# Mutations at the interface of a minibinder and an archaeal adenylyltransferase

The target was a protein adenylyltransferase from Archaea, or possibly one domain of it.

Target sequence: MNRKQIAEEFSKSIDYPEIDKIILFGSVARGEDTEESDIDLLIVSGKKRETKDKLMRKVSDTLLKFGVYISAKVISKEEYENLENTHFISNIKREGVVLG

Starting minibinder, 66 residues: MSRRKARENVLENLMYAEDWYKQGLITEDELQYVKDKAEEFETAKNYLLVLGQIMAYVLSLKERIQ

Backbone model:
């Protein structure tokens, strides 16, 4: 199972109602990932702390099952909107793949 | 994730376990388990698997404490 497929499976496992958007970015999104690459996710959530807590178990599960680290950044809707004019969000909009 | 970056995560988990032990929230055996896994991490070929094992164990301790 490749890293994009792992990211897709992970996204389905965290389809929680408070999550507004899950975006794959970085080397996996660009198709440039290696065997050492992390899976970079940006997660927009209405319940930032609750989402972070739920994610830690899933990140651990993915490490145990696939040996792949998911680097998940959880931000609020407000933070996502405020960052829209930054280079970080601009890069994500250019290369990111919406998974959920 | 490089071994160096993964080690930072291992050390953070060990720090949590050490702090919980000082507070009397986990046993000496539970702390020793984390220490032993951290040592295993340094020589493991599949070091990310060992990291995952450490994370899962420490999360279980946290869930019991909270």
């Amino acid at each position: 199972m490749n890293r994009k497929q792992i990211a897709e499976e992970f996204s389905k496992s965290i389809d929680y109602p408070e999550i507004d958007k899950i975006i794959l970015f970085g080397s996996v999104a660009r198709g440039e990932d290696t065997e050492e690459s992390d899976i970079d996710l940006l997660i927009v959530s209405g319940k930032k702390r609750e989402t972070k807590d739920k994610l830690m178990r899933k990140v651990s599960d993915t490490l145990l099952k696939f040996g792949v680290y998911i680097s998940a950044k959880v931000i609020s809707k407000e933070e996502y909107e405020n960052l829209e004019n930054t280079h970080f969000i601009s890069n994500i909009k250019r290369e990111g793949v919406v998974l959920g | 994730m490089s071994r160096r970056k993964a080690r930072e995560n291992v050390l953070e988990n060990l720090m949590y376990a050490e702090d919980w032990y000082k507070q009397g929230l986990i046993t000496e055996d539970e702390l020793q388990y984390v220490k032993d896994k951290a040592e295993e991490f340094e020589t493991a070929k599949n070091y990310l698997l060992v990291l995952g094992q450490i994370m899962a164990y420490v999360l279980s301790l946290k869930e019991r404490i909270q």

The site comprised a helical stretch of the target (D53, M56, R57, V59, S60, L63 and L64), the strand residue Y69, and the loop residues E36, D38 and G67. The starting binder met it through helix 3 and its N-terminus. All structures and binding effects described here were computed, and none was measured. Each design added a mutation to the working design, the best found up to that point, and was compared with it.

## Helix 3 against the target helix

The first design carried L59->A, shortening a binder leucine in helix 3 that rested on target M56 and R57. It was superior by the score and became the working design. Alanine kept both contacts, while binder S60 gained a hydrogen bond to R57 and binder K62 settled against target D53 and M56. The smaller side chain probably let the helices approach more closely.

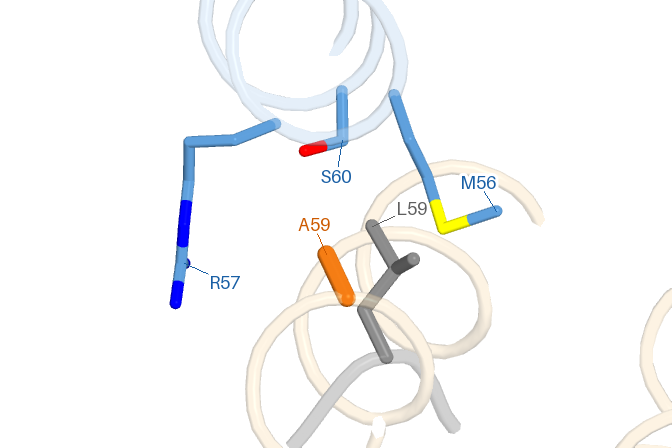
Binder L59->A beside target M56, R57 and S60, with the old side chain in gray, the new one in orange and target residues in blue. Here and below, any dashes link polar atoms that lie close in one sampled model; a bond that most other predictions lack is treated as absent in the text.

One turn earlier in the helix, A56->T replaced an alanine that only grazed target R57, S60 and L64. The result was inferior by the score, and alanine was retained. Threonine formed a hydrogen bond to target S60, but its branched side chain is less suited to a helix and may have been awkward in this narrow space.

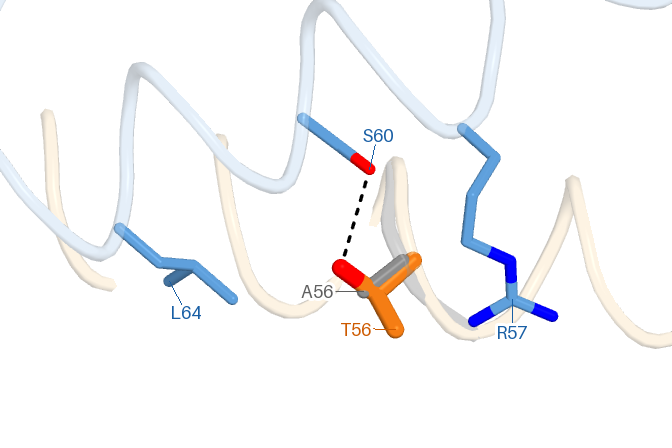
Binder A56->T with target R57, S60 and L64.

K62->E reversed the charge of a helix 3 lysine that lay against target D53 and M56 and formed a salt bridge with D53. By the score, this design was inferior. The glutamate still touched D53 but no longer packed against M56, and repulsion between the neighboring carboxylates was the likely cost.

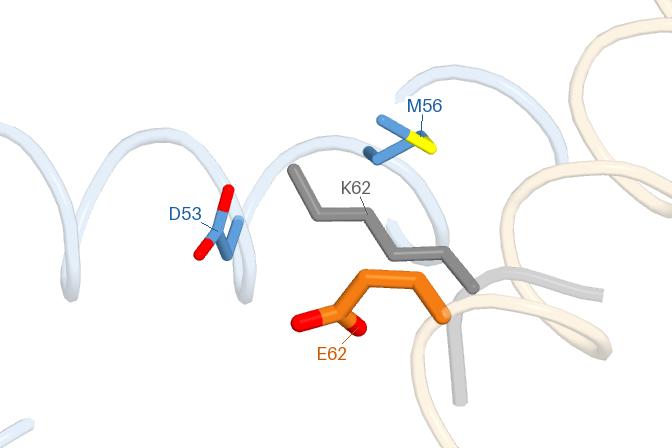
Binder K62->E near target D53 and M56.

The opposite reversal, E63->K, altered the adjacent binder glutamate, which formed a salt bridge with target R57. This design proved far inferior by the score. The complex could not be modelled with confidence, so no new contacts could be assigned. A lysine facing the arginine would be expected to turn attraction into repulsion.

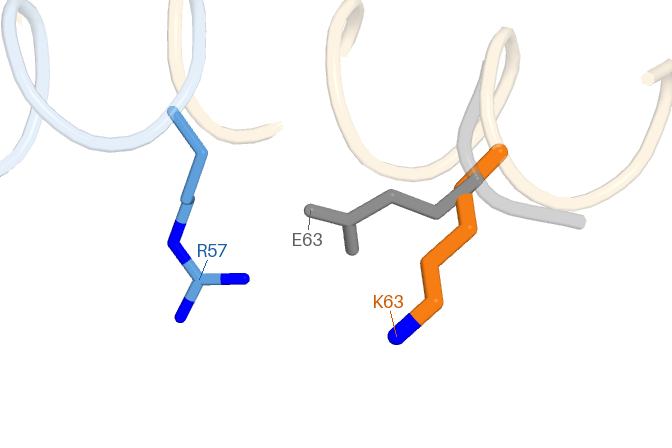
Binder E63->K and target R57.

Near the other end of helix 3, L49->R replaced a leucine that made only marginal contact with target L64. The score was essentially unchanged, and the working design kept leucine. Arginine brushed L64 just as lightly, suggesting that this position lay at the rim and contributed little.

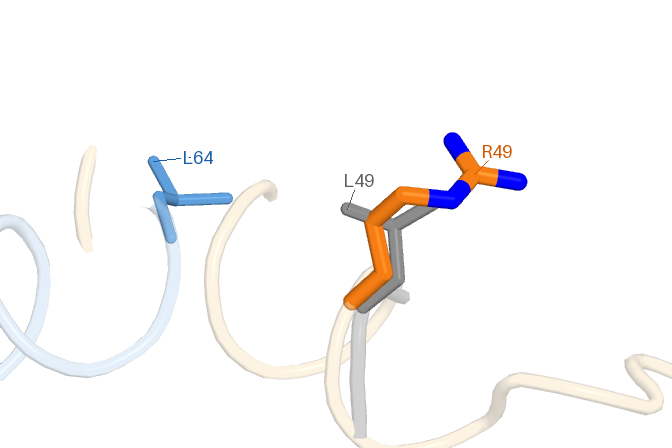
Binder L49->R next to target L64.

E63->Y put a neutral aromatic residue in place of the binder glutamate paired with target R57. The design was inferior by the score. Tyrosine scarcely reached R57, and the hydrogen bond from binder S60 to that arginine also disappeared. The ring apparently offered no substitute for a complementary charge.

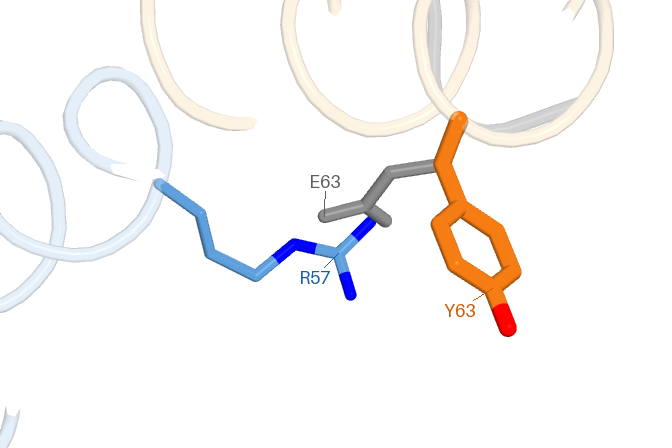
Binder E63->Y with target R57.

S60->T added a methyl group to the binder serine in helix 3 that was hydrogen-bonded to target R57. Superior by the score, this design replaced the working design. Threonine preserved the bond, and the backbone of binder A56 gained another to R57. The methyl group may have restricted the hydroxyl to an orientation that held the arginine near the binder backbone.

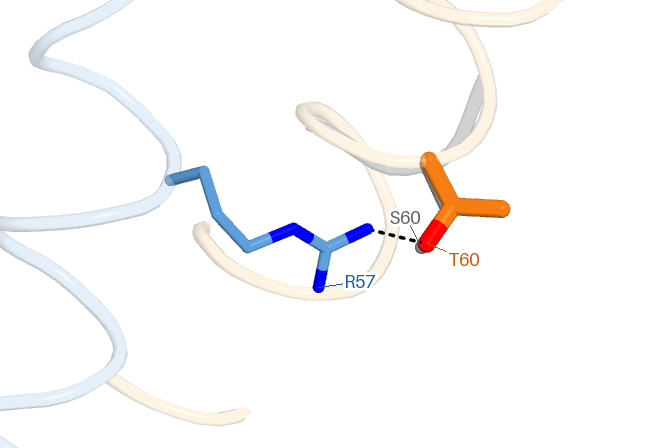
Binder S60->T beside target R57.

With binder T60 in place, A59->L restored the original leucine where alanine contacted target M56 and R57. The reversion was inferior by the score, so alanine stayed. Leucine touched the same two residues, but binder M55 lost its packing against target Y69, and target D53 lost both the packing of binder K62 and a hydrogen bond from binder Q66. Bulk here again seemed to hold neighboring residues away from the target.

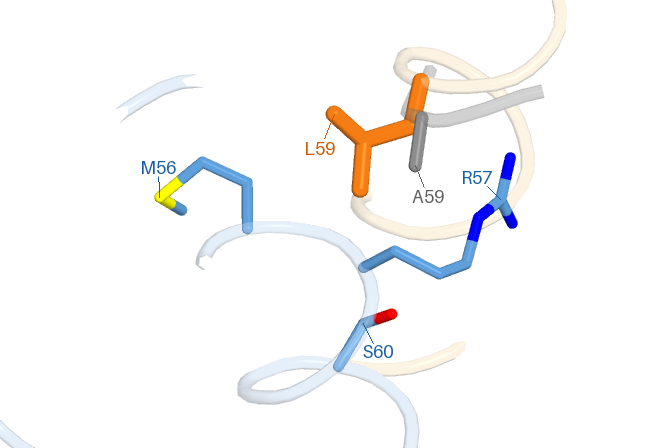
Binder A59->L among target M56, R57 and S60.

G52->A introduced a methyl group at a helix 3 glycine in faint contact with target S60, L63 and L64. By the score, the design was inferior by a wide margin. Alanine pressed against L63 and L64, while the backbone hydrogen bond from binder A56 to target R57 was lost. The absence of a side chain had probably allowed a close fit that even a methyl group disturbed.

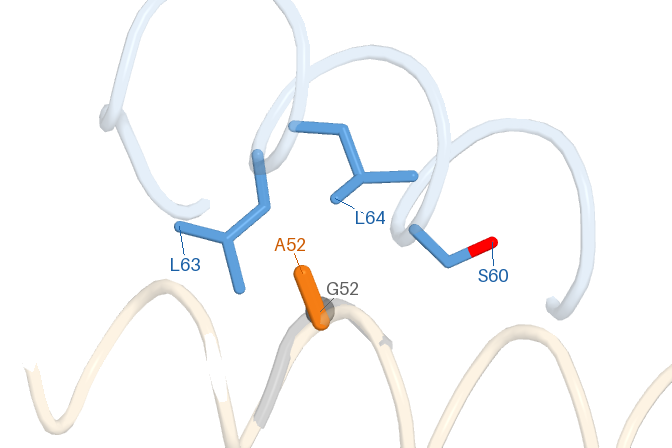
Binder G52->A facing target S60, L63 and L64.

## The N-terminus and the middle of helix 3

M1->F changed the binder's first residue, a loop methionine that shared a backbone-to-backbone hydrogen bond with target E36 and also contacted D38 and Y69. The design came out inferior by the score. Phenylalanine kept the E36 bond and lay against D38 and Y69, so the contacts did not clearly explain the result. A rigid ring may have fitted less well than the flexible methionine.

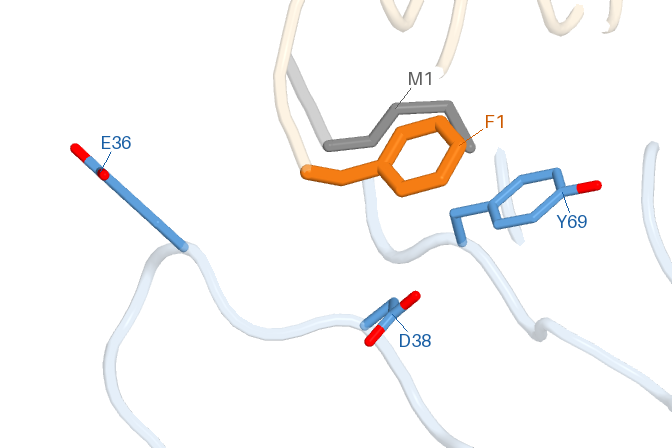
Binder M1->F with target E36, D38 and Y69.

In helix 3, V58->Y enlarged a valine that only skimmed target M56. This design was inferior to the working design by the score. Tyrosine packed against M56, but binder N9 in helix 1 lost its hydrogen bond to target Y69. Accommodating the ring may have shifted the binder on the site.

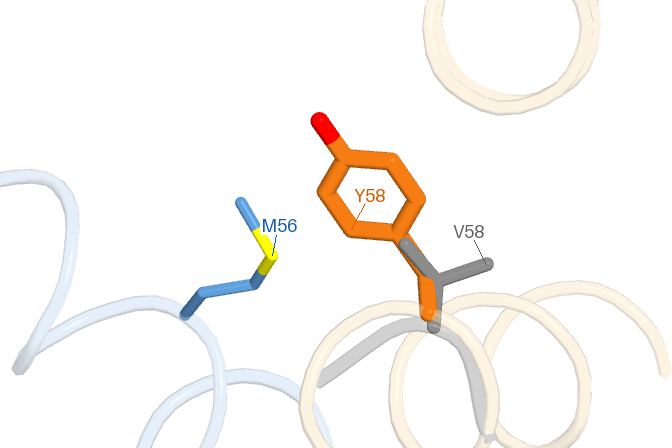
Binder V58->Y next to target M56.

A56->D placed a negative charge at the binder alanine whose backbone was hydrogen-bonded to target R57. The outcome was inferior by the score. Aspartate retained that bond, formed a salt bridge with R57 and touched target L64, but it also sat close to target D61. Repulsion from D61 and the cost of confining a larger polar group probably outweighed the salt bridge. As with threonine here, an added polar contact brought no net benefit.

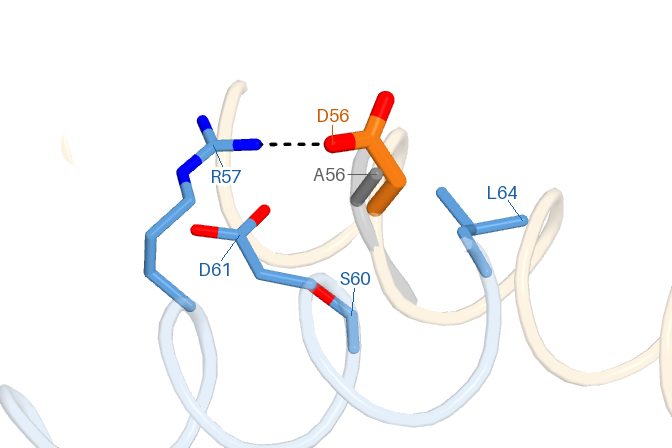
Binder A56->D among target R57, S60, D61 and L64.

## Helices 1 and 2 and the N-terminal contact

N9->L exchanged the helix 1 asparagine that was hydrogen-bonded to target Y69 for a nonpolar residue of similar size. The design was superior by the score, and the mutation was carried forward with L59->A and S60->T. Leucine gave up the hydrogen bond and packed against Y69. Covering the aromatic ring was probably worth more than a polar bond for which water could compete.

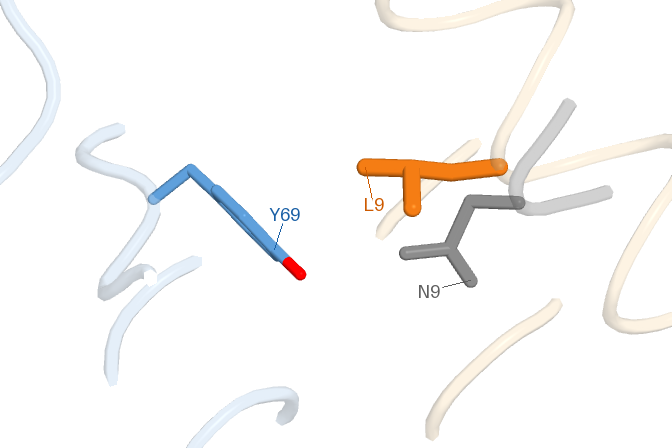
Binder N9->L beside target Y69.

In helix 2, A38->V enlarged an alanine that had no consistent contact with the target. The two designs were comparable by the score, and the mutation was not adopted. Valine likewise made no lasting contact, as expected for a position outside the interface.

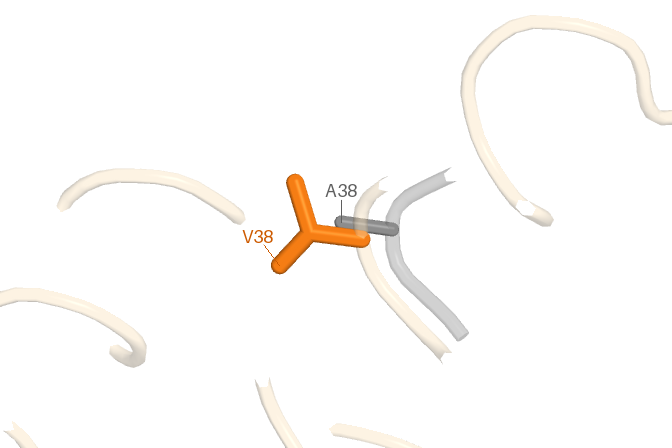
Binder A38->V, with no target residue close enough to be drawn.

M1->H replaced the binder's terminal methionine, which in the working design bonded backbone to backbone with target E36 and rested on D38 and Y69. The score placed this design as markedly inferior. Histidine formed a hydrogen bond to the E36 backbone and touched E36 and D38, but the backbone pairing and the Y69 contact were gone. The polar ring seemed unable to span the target's loop and strand as methionine had.

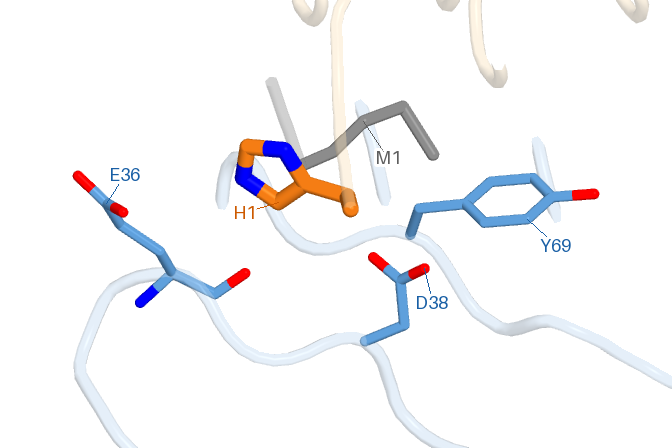
Binder M1->H near target E36, D38 and Y69.

M1->W put the largest aromatic side chain at the same contact with target E36, D38 and Y69. This design was also far inferior by the score. No reliable placement of the binder emerged, leaving its contacts unknown. Together, the three ring substitutions suggested that this position favored a slender, flexible, nonpolar chain.

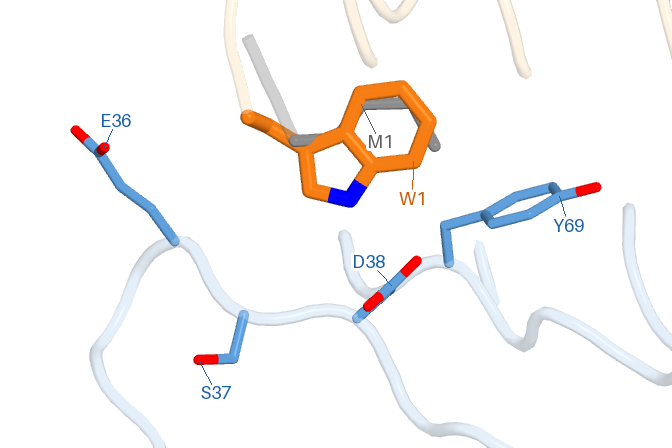
Binder M1->W with target E36, S37, D38 and Y69.

## Helix 3 opposite target L64 and R57

G52->F introduced a phenyl ring at the binder glycine lying lightly against target S60, L63 and L64. The design was greatly inferior by the score. Phenylalanine contacted target S60 and L64, and binder W20 reached target M56, but binder L48 came away from target L63. The binder had probably tilted to make room, consistent with the poor tolerance of alanine at this position.

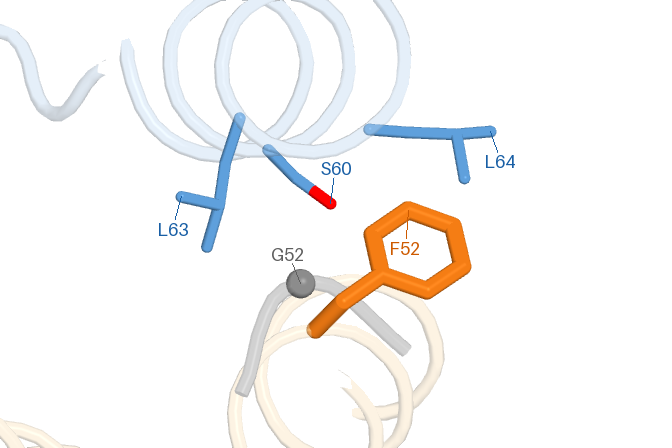
Binder G52->F facing target S60, L63 and L64.

E63->F substituted a nonpolar ring for the binder glutamate in the salt bridge with target R57. By the score, it was inferior to the working design. Phenylalanine made no persistent contact with the target. All three replacements at this position removed the negative charge, which was probably the feature that mattered, and the positively charged one fell furthest behind its working design.

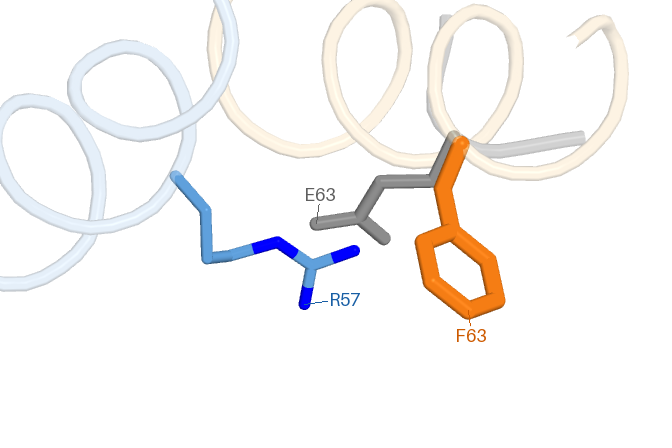
Binder E63->F and target R57.

## The interface as a whole

The best design overall combined N9->L/L59->A/S60->T. It was far superior to the starting design by the score, and its interface was predicted with confidence.

Final sequence: MSRRKARELVLENLMYAEDWYKQGLITEDELQYVKDKAEEFETAKNYLLVLGQIMAYVATLKERIQ

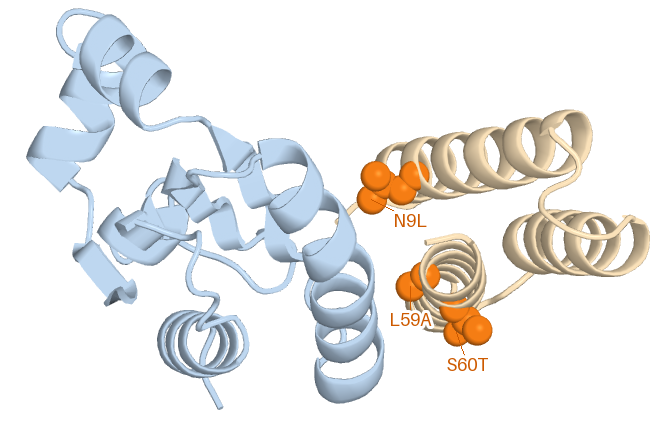
The final complex, with the target in pale blue, the binder in pale orange and the side chains of N9->L/L59->A/S60->T as orange spheres.

The predictions favored a binder whose helix 3 lay close against the target helix, with small residues along the line of contact: glycine at binder position 52 and alanine at 56 and 59. Larger nonpolar and aromatic side chains flanked that line. Binder L48 and L51 covered target L63, binder M55 met target V59, S60 and Y69, and binder Y16 met target M56, although none of these four was mutated.

Around the target helix's charged residues, the predictions favored complementary partners. Target R57 was best served by binder E63, T60 and the backbone of A56, and target D53 by binder K62, with a further hydrogen bond from Q66. Target Y69 favored nonpolar packing from binder L9 and the flexible M1, which also paired with the backbone of target E36. Binder K5, which was not varied, formed a salt bridge with target D38.

The predictions argued against added bulk at binder positions 52, 56 and 59, rings at 1, 58 and 63, and charge reversal at 62 or 63. The single mutations tried at 38 and 49 made little difference. A new local contact often failed to improve a design, and the favored mutations were modest ones that preserved or extended the contacts of neighboring residues.